Designing a nanobody against a Bacteroidota tetratricopeptide repeat protein

The target is a tetratricopeptide repeat protein from Bacteroidota.

Target sequence: MSNRLDQLRALLADEPRDTFLRYAIALELKRLERTDEALADLEALVRDEPKHIATYYQLATMLTDAGRTKEAIEACEAGALQCIVVGDRKTRAELLGLKESLEEEQA

Starting nanobody sequence: EVQLVESGGGLVQPGRSLTLSCAASGFSVGDSHVGWYRQAPGKQRELVAAIIDDNLMYADSVKGRFTISRDNAKNSIYLQMNSLRPEDTALYYCAAINFESGARYWGQGTQVTVSS

Here is the predicted structure of the unmutated complex.
């Protein structure tokens, strides 16, 4: 069985800006428990594609699982702002709900 | 033999709906990352929607209007397109990256035209 990460990276080399492949690689790194690499890839994807709202939620949940709660709250805030820009009220509510939950845990 | 076959395209008026289907053979969509792309004349191909493991992804321009789904029992991928606009006019392709083979497979495409 070929390494899924290697396969995805080979496909990305042919289409280096493909958002599908970049997101899939980040999720594969997470599955392999290479969390710092996955976070770096998601942070880069957010910088390059700030209107891809799904990336913010994934970023926030991974930061939460890594115990980086302040950064997770910041990702929720950034994502919620972008949800206003793109008109996504449902995802905004989900991000703000996660933020509120994280803030309560700090109390 | 590996094959992806799209159907459901056509000519529709703005504001109407279409459902695109993509039937796969020769591999399992359940063992794949799957997505829909589109390409309008003279433009680069763009991702419309994807299912990557358990995560859904949509292009900003279609979020809230389009829904991707997968039916593993029928080995098929769907794109529900609501509130269609003229700028949605394009050739729509399904694609899959199969985990076993490591290859990305493409369909031939189905044309969607949104016009008065």
């Amino acid at each position: 069985m070929s390494n899924r990460l290697d396969q995805l990276r080979a496909l990305l080399a042919d289409e280096p800006r493909d958002t599908f492949l970049r997101y899939a690689i980040a999720l594969e790194l997470k599955r392999l428990e290479r969390t710092d690499e996955a976070l770096a890839d998601l942070e880069a994807l957010v910088r390059d594609e700030p209107k891809h709202i799904a990336t913010y939620y994934q970023l926030a949940t991974m930061l939460t699982d890594a115990g980086r709660t302040k950064e997770a709250i910041e990702a929720c805030e950034a994502g919620a702002l972008q949800c206003i820009v793109v008109g996504d009220r449902k995802t905004r509510a989900e991000l703000l709900g996660l933020k509120e939950s994280l803030e309560e845990e700090q109390a | 033999e590996v094959q992806l076959v799209e159907s459901g395209g056509g000519l529709v008026q703005p504001g109407r709906s279409l459902t695109l289907s993509c039937a796969a053979s020769g591999f399992s969509v359940g063992d794949s990352h799957v997505g829909w792309y589109r390409q309008a004349p003279g433009k680069q191909r763009e991702l419309v929607a994807a299912i990557i493991d358990d995560n859904l992804m949509y292009a900003d321009s279609v979020k809230g209007r389009f829904t991707i789904s997968r039916d593993n029992a029928k080995n098929s991928i769907y794109l529900q397109m609501n509130s269609l606009r003229p700028e949605d006019t394009a050739l729509y392709y399904c694609a899959a990256i199969n985990f076993e083979s490591g290859a990305r497979y493409w369909g031939q495409g189905t044309q969607v035209t949104v016009s008065s």

Every structure and binding outcome here comes from computation, and none has been measured.

1. Under Y58->F, the predicted affinity of the binder hardly moves. Binder Y58, in CDR2, only grazes target H52, and phenylalanine does the same. Elsewhere, binder D53 comes near the like-charged target E28. The edit removes just a hydroxyl, which appears to contribute little. The starting design remains the parent sequence, the best design so far and the basis of the next mutant.

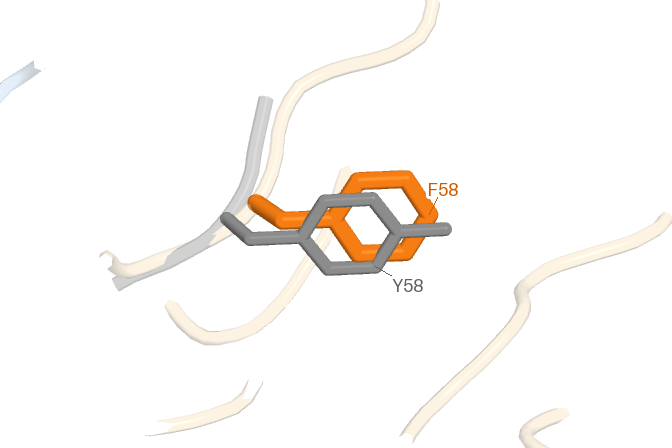
Binder edit Y58->F, with the old side chain gray and the new one orange; target residues, blue in the close-ups, are too distant to be drawn here. Throughout, dashed lines are the polar contacts of just the one model drawn; the text counts only contacts that most of the models share.

2. Model output for F99->G: severely impaired binding to the target. In the parent sequence, this CDR3 phenylalanine lies against target R4, whereas the glycine mutant cannot be placed reliably on the target. An aromatic face suits the long side chain and flat charged end of arginine. Glycine gives up that surface and may also loosen the loop, so F99 stays.

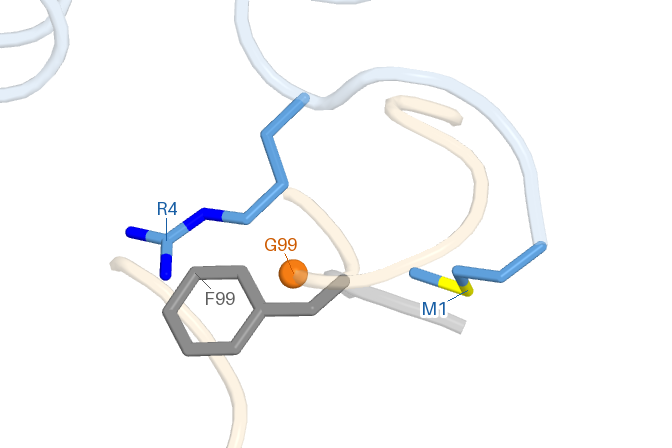
Binder edit F99->G beside target M1 and R4, with the mutant laid onto the parent's pose.

3. Assessed with E100->V, the binder is predicted to perform like the parent sequence. Binder E100, in CDR3, has only marginal contact with target Q7, and valine finds no lasting partner. Binder N55 gains a hydrogen bond to target Q58, without evident benefit. The negative charge at position 100 seems dispensable, and the edit is not carried forward.

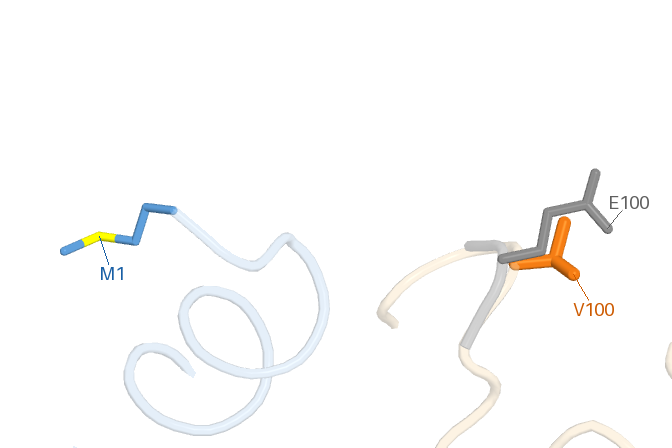
Binder edit E100->V, shown with target M1.

4. Summed up briefly, the prediction for R104->Y is much worse. Binder R104, in CDR3, rests on target L11 and L21 and forms salt bridges with target E15 and D18. With tyrosine, no dependable binding pose emerges. Arginine probably fits because it offers a hydrocarbon stem to the leucines and a positive tip to the acids, and tyrosine cannot supply the charge. R104 is retained.

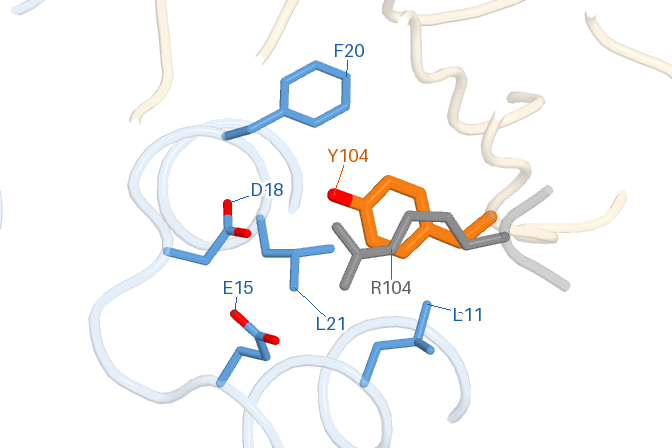
Binder edit R104->Y among target L11, E15, D18, F20 and L21.

5. Once G102->N is made, the modelled interaction with the target is undermined. The CDR3 glycine lightly brushes target Q7 and L11, while the placement of the asparagine mutant is uncertain. A polar amide held close to the backbone may be awkward in this loop, but the contacts do not establish a cause. The parent sequence is unchanged.

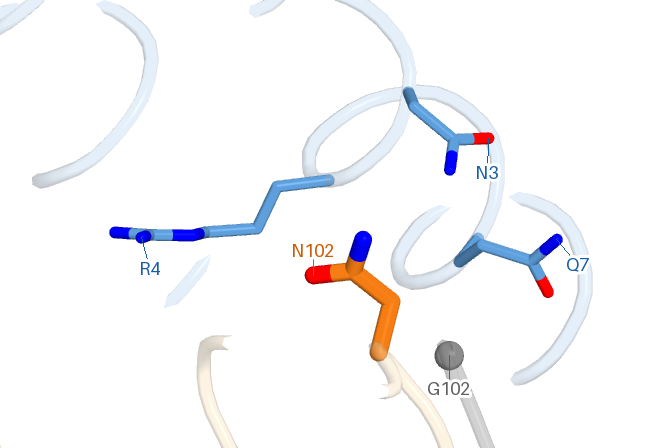
Binder edit G102->N near target N3, R4 and Q7.

6. Under D53->W, the computed affinity moves downward. Binder D53, in CDR2, forms a salt bridge with target R4, and the tryptophan mutant has no well-defined pose. The edit removes a negative charge and adds a large ring system at once, so this mutant alone cannot tell us which matters more. It is set aside.

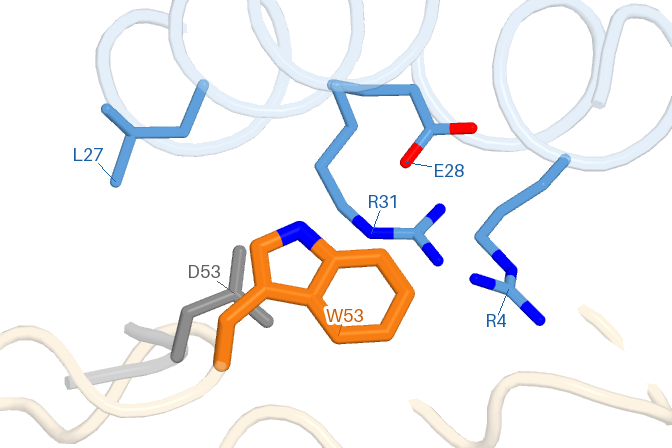
Binder edit D53->W with target R4, L27, E28 and R31.

7. Model output for E100->L: essentially unaltered binding to the target. Leucine skims target Q7 just as the CDR3 glutamate does. Together with the valine result, this suggests that position 100 lies at the margin of the interface, where a hydrophobic side chain finds little to bury itself against. The parent sequence keeps E100.

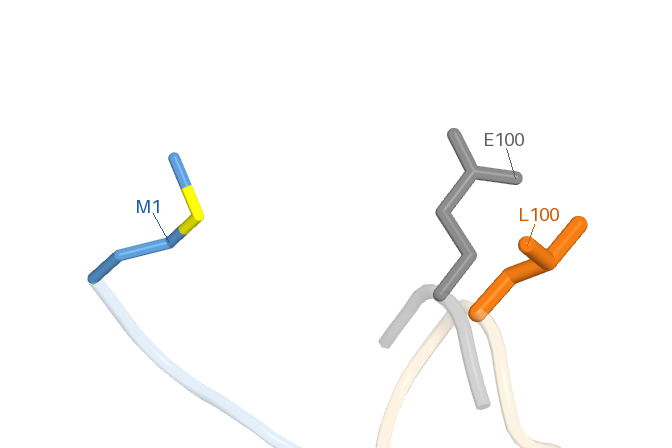
Binder edit E100->L, shown with target M1.

8. Assessed with G102->A, the binder is predicted to outperform the parent sequence. Where glycine only brushes target Q7 and L11, alanine settles against Q7. Binder F99 also gains packing and a backbone hydrogen bond with that glutamine. The methyl group may fill a small gap and steady CDR3, apparently outweighing the loss of contact between binder I52 and target Y23 and the approach of binder D53 to target E28. This mutant becomes the parent sequence.

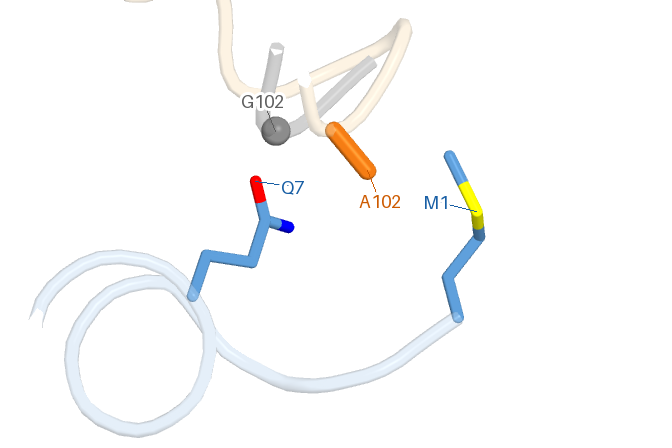
Binder edit G102->A beside target M1 and Q7.

9. In a word, the prediction for N98->S is neutral. Asparagine and serine alike make only glancing contact with target Q7 from this CDR3 position. Binder M57 loses its packing against target T19, at no apparent cost. One small polar residue seems to serve about as well as the other, and N98 stays.

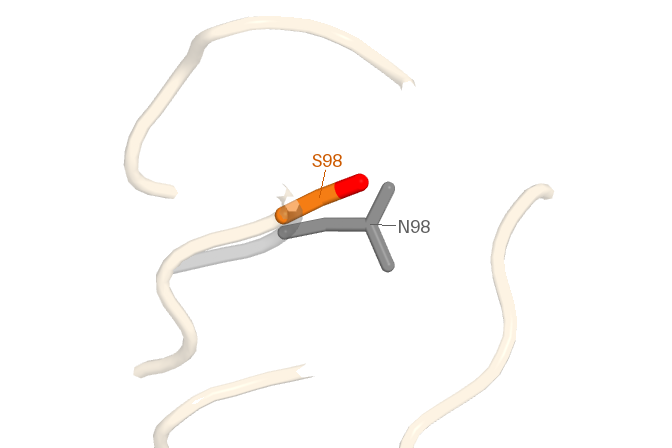
Binder edit N98->S, with no target residue near enough to be drawn.

10. Once A102->Q is made, the modelled interaction is preserved much as in the parent sequence. Glutamine lies against target Q7, as alanine does. Position 102 can therefore accept a longer side chain, and size alone is unlikely to explain the earlier asparagine result. The extra atoms bring no clear advantage, so alanine is kept.

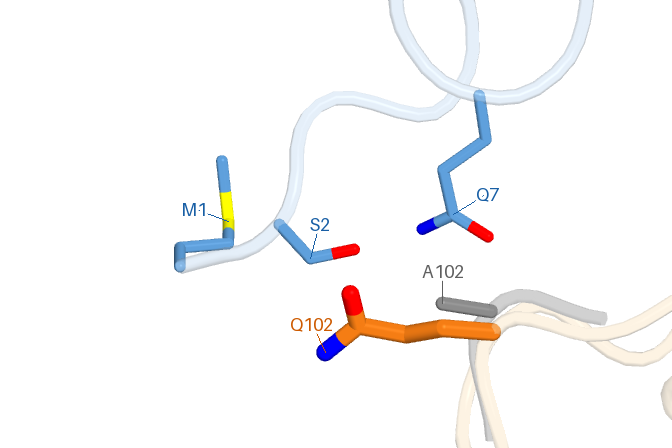
Binder edit A102->Q near target M1, S2 and Q7.

11. Under R104->M, the predicted affinity moves sharply downward. The parent's arginine engages target L11, L21, E15 and D18, but the mutant yields no trustworthy pose. Methionine is a fair mimic of the flexible, nonpolar stem of arginine, without its charged end. Since tyrosine fares similarly, the salt bridges to the target's acids are probably what is missed. The edit is discarded.

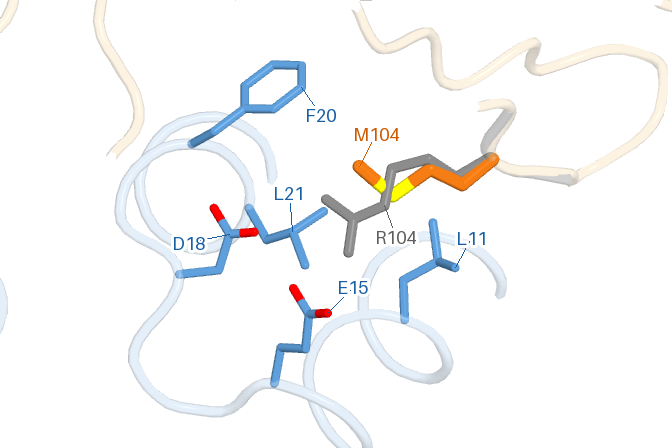
Binder edit R104->M laid onto the parent's pose, with target L11, E15, D18, F20 and L21.

12. Model output for F99->S: greatly impaired binding to the target. Binder F99 now covers target R4, Q7 and L8 and makes a backbone hydrogen bond to Q7. With serine, the arrangement of the complex is unresolved. Serine does not free the backbone as glycine does, so the missing ring is the simpler explanation for both results. F99 remains.

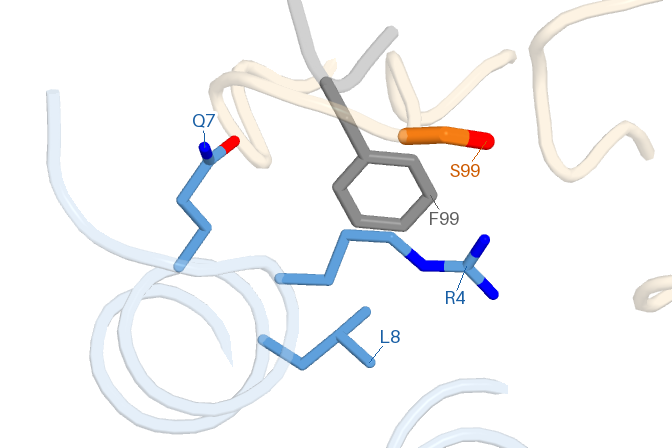
Binder edit F99->S laid onto the parent's pose, with target R4, Q7 and L8.

13. Assessed with I52->M, the binder is predicted to underperform the parent sequence. Binder I52, in CDR2, sits against target F20, A24 and L27. Methionine keeps these partners and adds target Y23, and binder D60 gains contact with target I53. However, packing is lost between binder Y37 and target D18, and between binder M57 and target T19. The stiffer, branched isoleucine may seat the binder better on this hydrophobic patch, and it is retained.

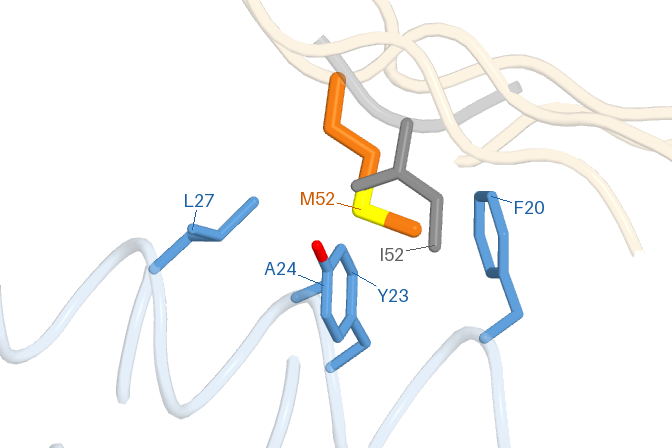
Binder edit I52->M against target F20, Y23, A24 and L27.

14. Put briefly, the prediction for D53->N is far worse. Binder D53 pairs with target R4 while lying near the like-charged target E28. Asparagine gives up both relationships and leans on target L27, and binder I52 regains target Y23. Because the side chain barely changes size, this mutant points to charge: the salt bridge seems worth more than any relief from repulsion. That reading also fits tryptophan, and D53 stays.

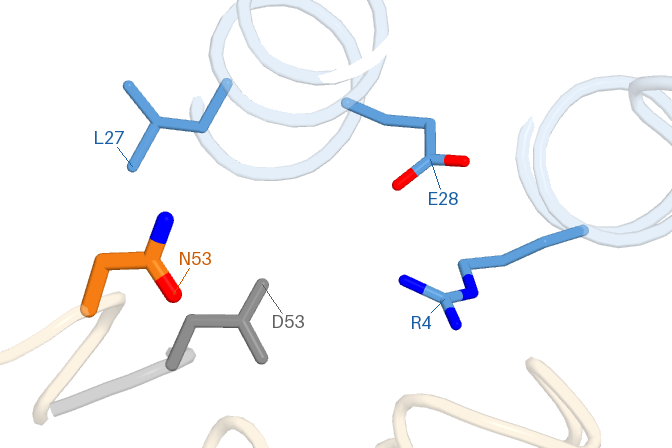
Binder edit D53->N with target R4, L27 and E28.

15. Once A59->L is made, the modelled interaction with the target is strengthened. Alanine at this CDR2 position has no consistent partner, whereas leucine reaches K51 and H52 in a target loop. Binder L47 gains packing against target T19 and a backbone hydrogen bond to target H52, and binder M57 picks up target A54. The longer nonpolar side chain probably closes a gap and helps its neighbours settle. The edit joins G102->A in the parent sequence.

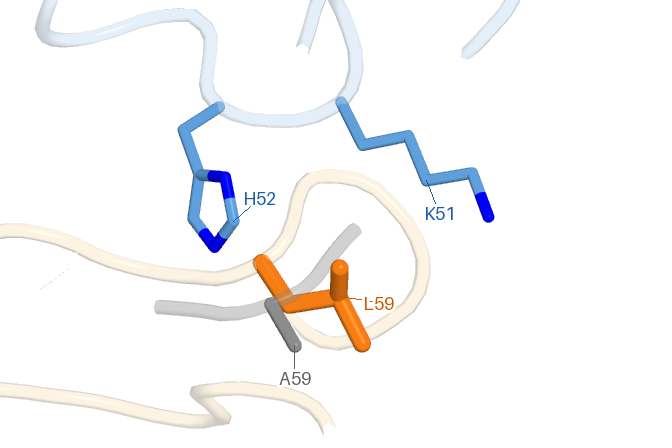
Binder edit A59->L beside target K51 and H52.

16. Under Y58->A, the computed affinity drops steeply. Binder Y58 makes only faint contact with target K51, H52 and I53, yet the alanine mutant cannot be positioned with confidence. Those contacts do not explain so large a loss. Since phenylalanine is tolerated in the starting design, the ring may support the nanobody's own structure around CDR2. Y58 is kept.

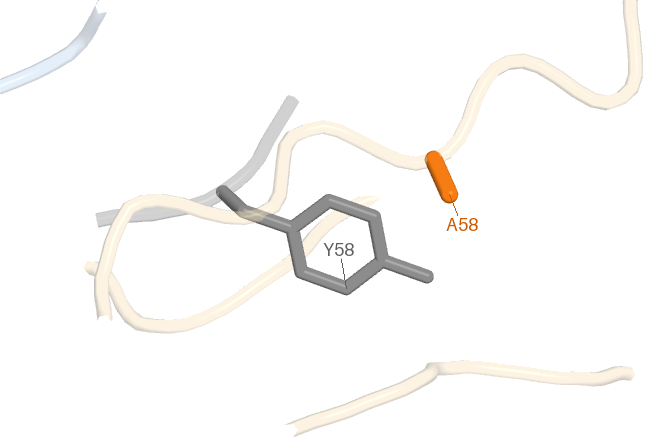
Binder edit Y58->A laid onto the parent's pose, with no target residue near enough to be drawn.

17. Model output for L59->N: impaired binding to the target. Leucine rests against target K51 and H52, while asparagine merely grazes H52. Binder L47 loses its packing with target T19 and its backbone hydrogen bond to target H52, and binder H33 loses a hydrogen bond to target R4. Asparagine has roughly the reach of leucine but is polar, so this position appears to need nonpolar surface as well as length. L59 remains.

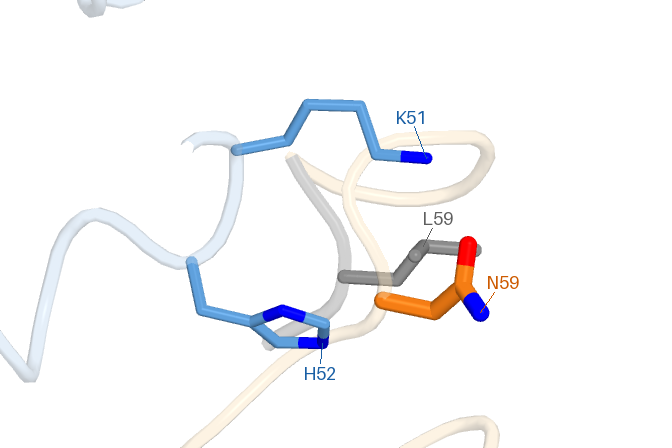
Binder edit L59->N beside target K51 and H52.

18. Assessed with A102->V, the binder is predicted to fall far below the parent sequence. Alanine contacts target Q7, but valine lies against target R4 and L8 instead. Target R4 in turn loses its hydrogen bond with binder H33 and its salt bridge with binder D53. Unlike alanine and glutamine, valine branches right beside the backbone, which may shift the loop and disturb the partners of R4. The edit is not adopted.

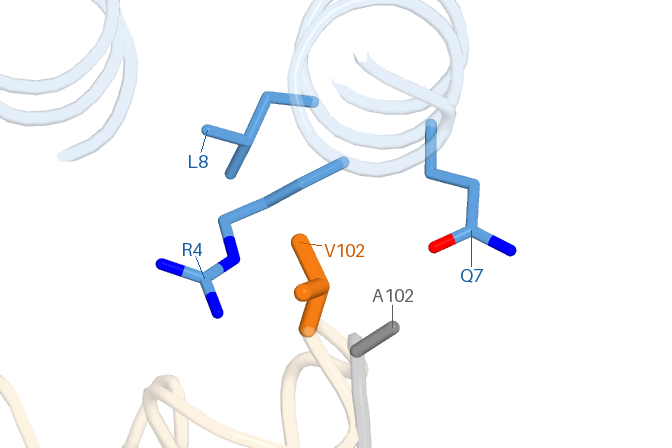
Binder edit A102->V with target R4, Q7 and L8, the parent binder laid onto the mutant's pose.

19. In short, the prediction for F99->L is much worse. Phenylalanine spans target R4, Q7 and L8, while the leucine mutant has no reliable pose. Leucine is sizeable and hydrophobic, yet it fares poorly, as glycine and serine do. The likely requirement is a broad, flat aromatic ring, although no other aromatic residue is tested here. F99 is retained.

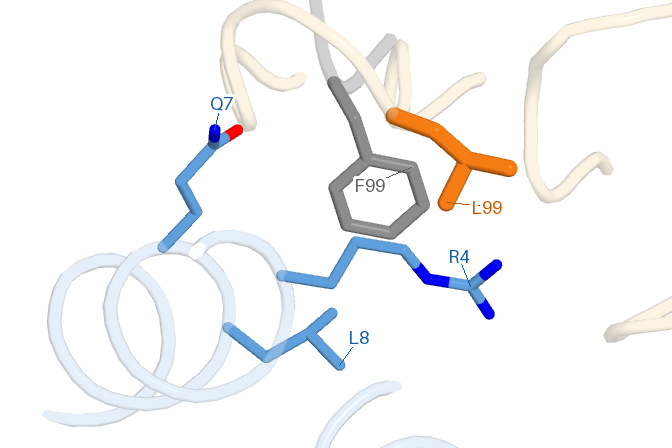
Binder edit F99->L laid onto the parent's pose, with target R4, Q7 and L8.

The best design overall carries A59->L/G102->A. It is predicted to bind far better than the starting nanobody, and its interface is modelled with confidence.

Final sequence: EVQLVESGGGLVQPGRSLTLSCAASGFSVGDSHVGWYRQAPGKQRELVAAIIDDNLMYLDSVKGRFTISRDNAKNSIYLQMNSLRPEDTALYYCAAINFESAARYWGQGTQVTVSS

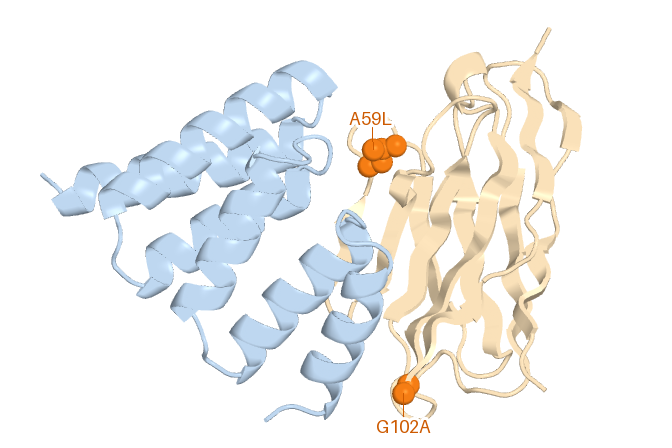
The whole final complex, with the target pale blue, the binder pale orange and the side chains from A59->L/G102->A as orange spheres.

For this target, the predictions favor matched charges around a hydrophobic centre. That centre is target F20, surrounded by binder H33, Y37, L47, A50, I52 and I97. Of these, only position 52 is varied, and isoleucine is preferred to methionine. Binder position 104 calls for arginine, which meets target E15 and D18 while covering target L11 and L21. Target R4 is best served by aspartate at binder position 53 and phenylalanine at 99, with a hydrogen bond from binder H33.

The predicted gains come from nonpolar side chains at positions that start with little or no contact: leucine at binder position 59 against target K51 and H52, and alanine at 102 against target Q7, where glutamine does about as well. Binder position 58 favors an aromatic ring despite its slight contact with the target, while positions 98 and 100 tolerate the edits tried.

In the binder, the predictions argue against neutralizing D53 or R104, removing the ring at 58 or 99, placing asparagine at 59 or 102, and introducing the branched valine at 102.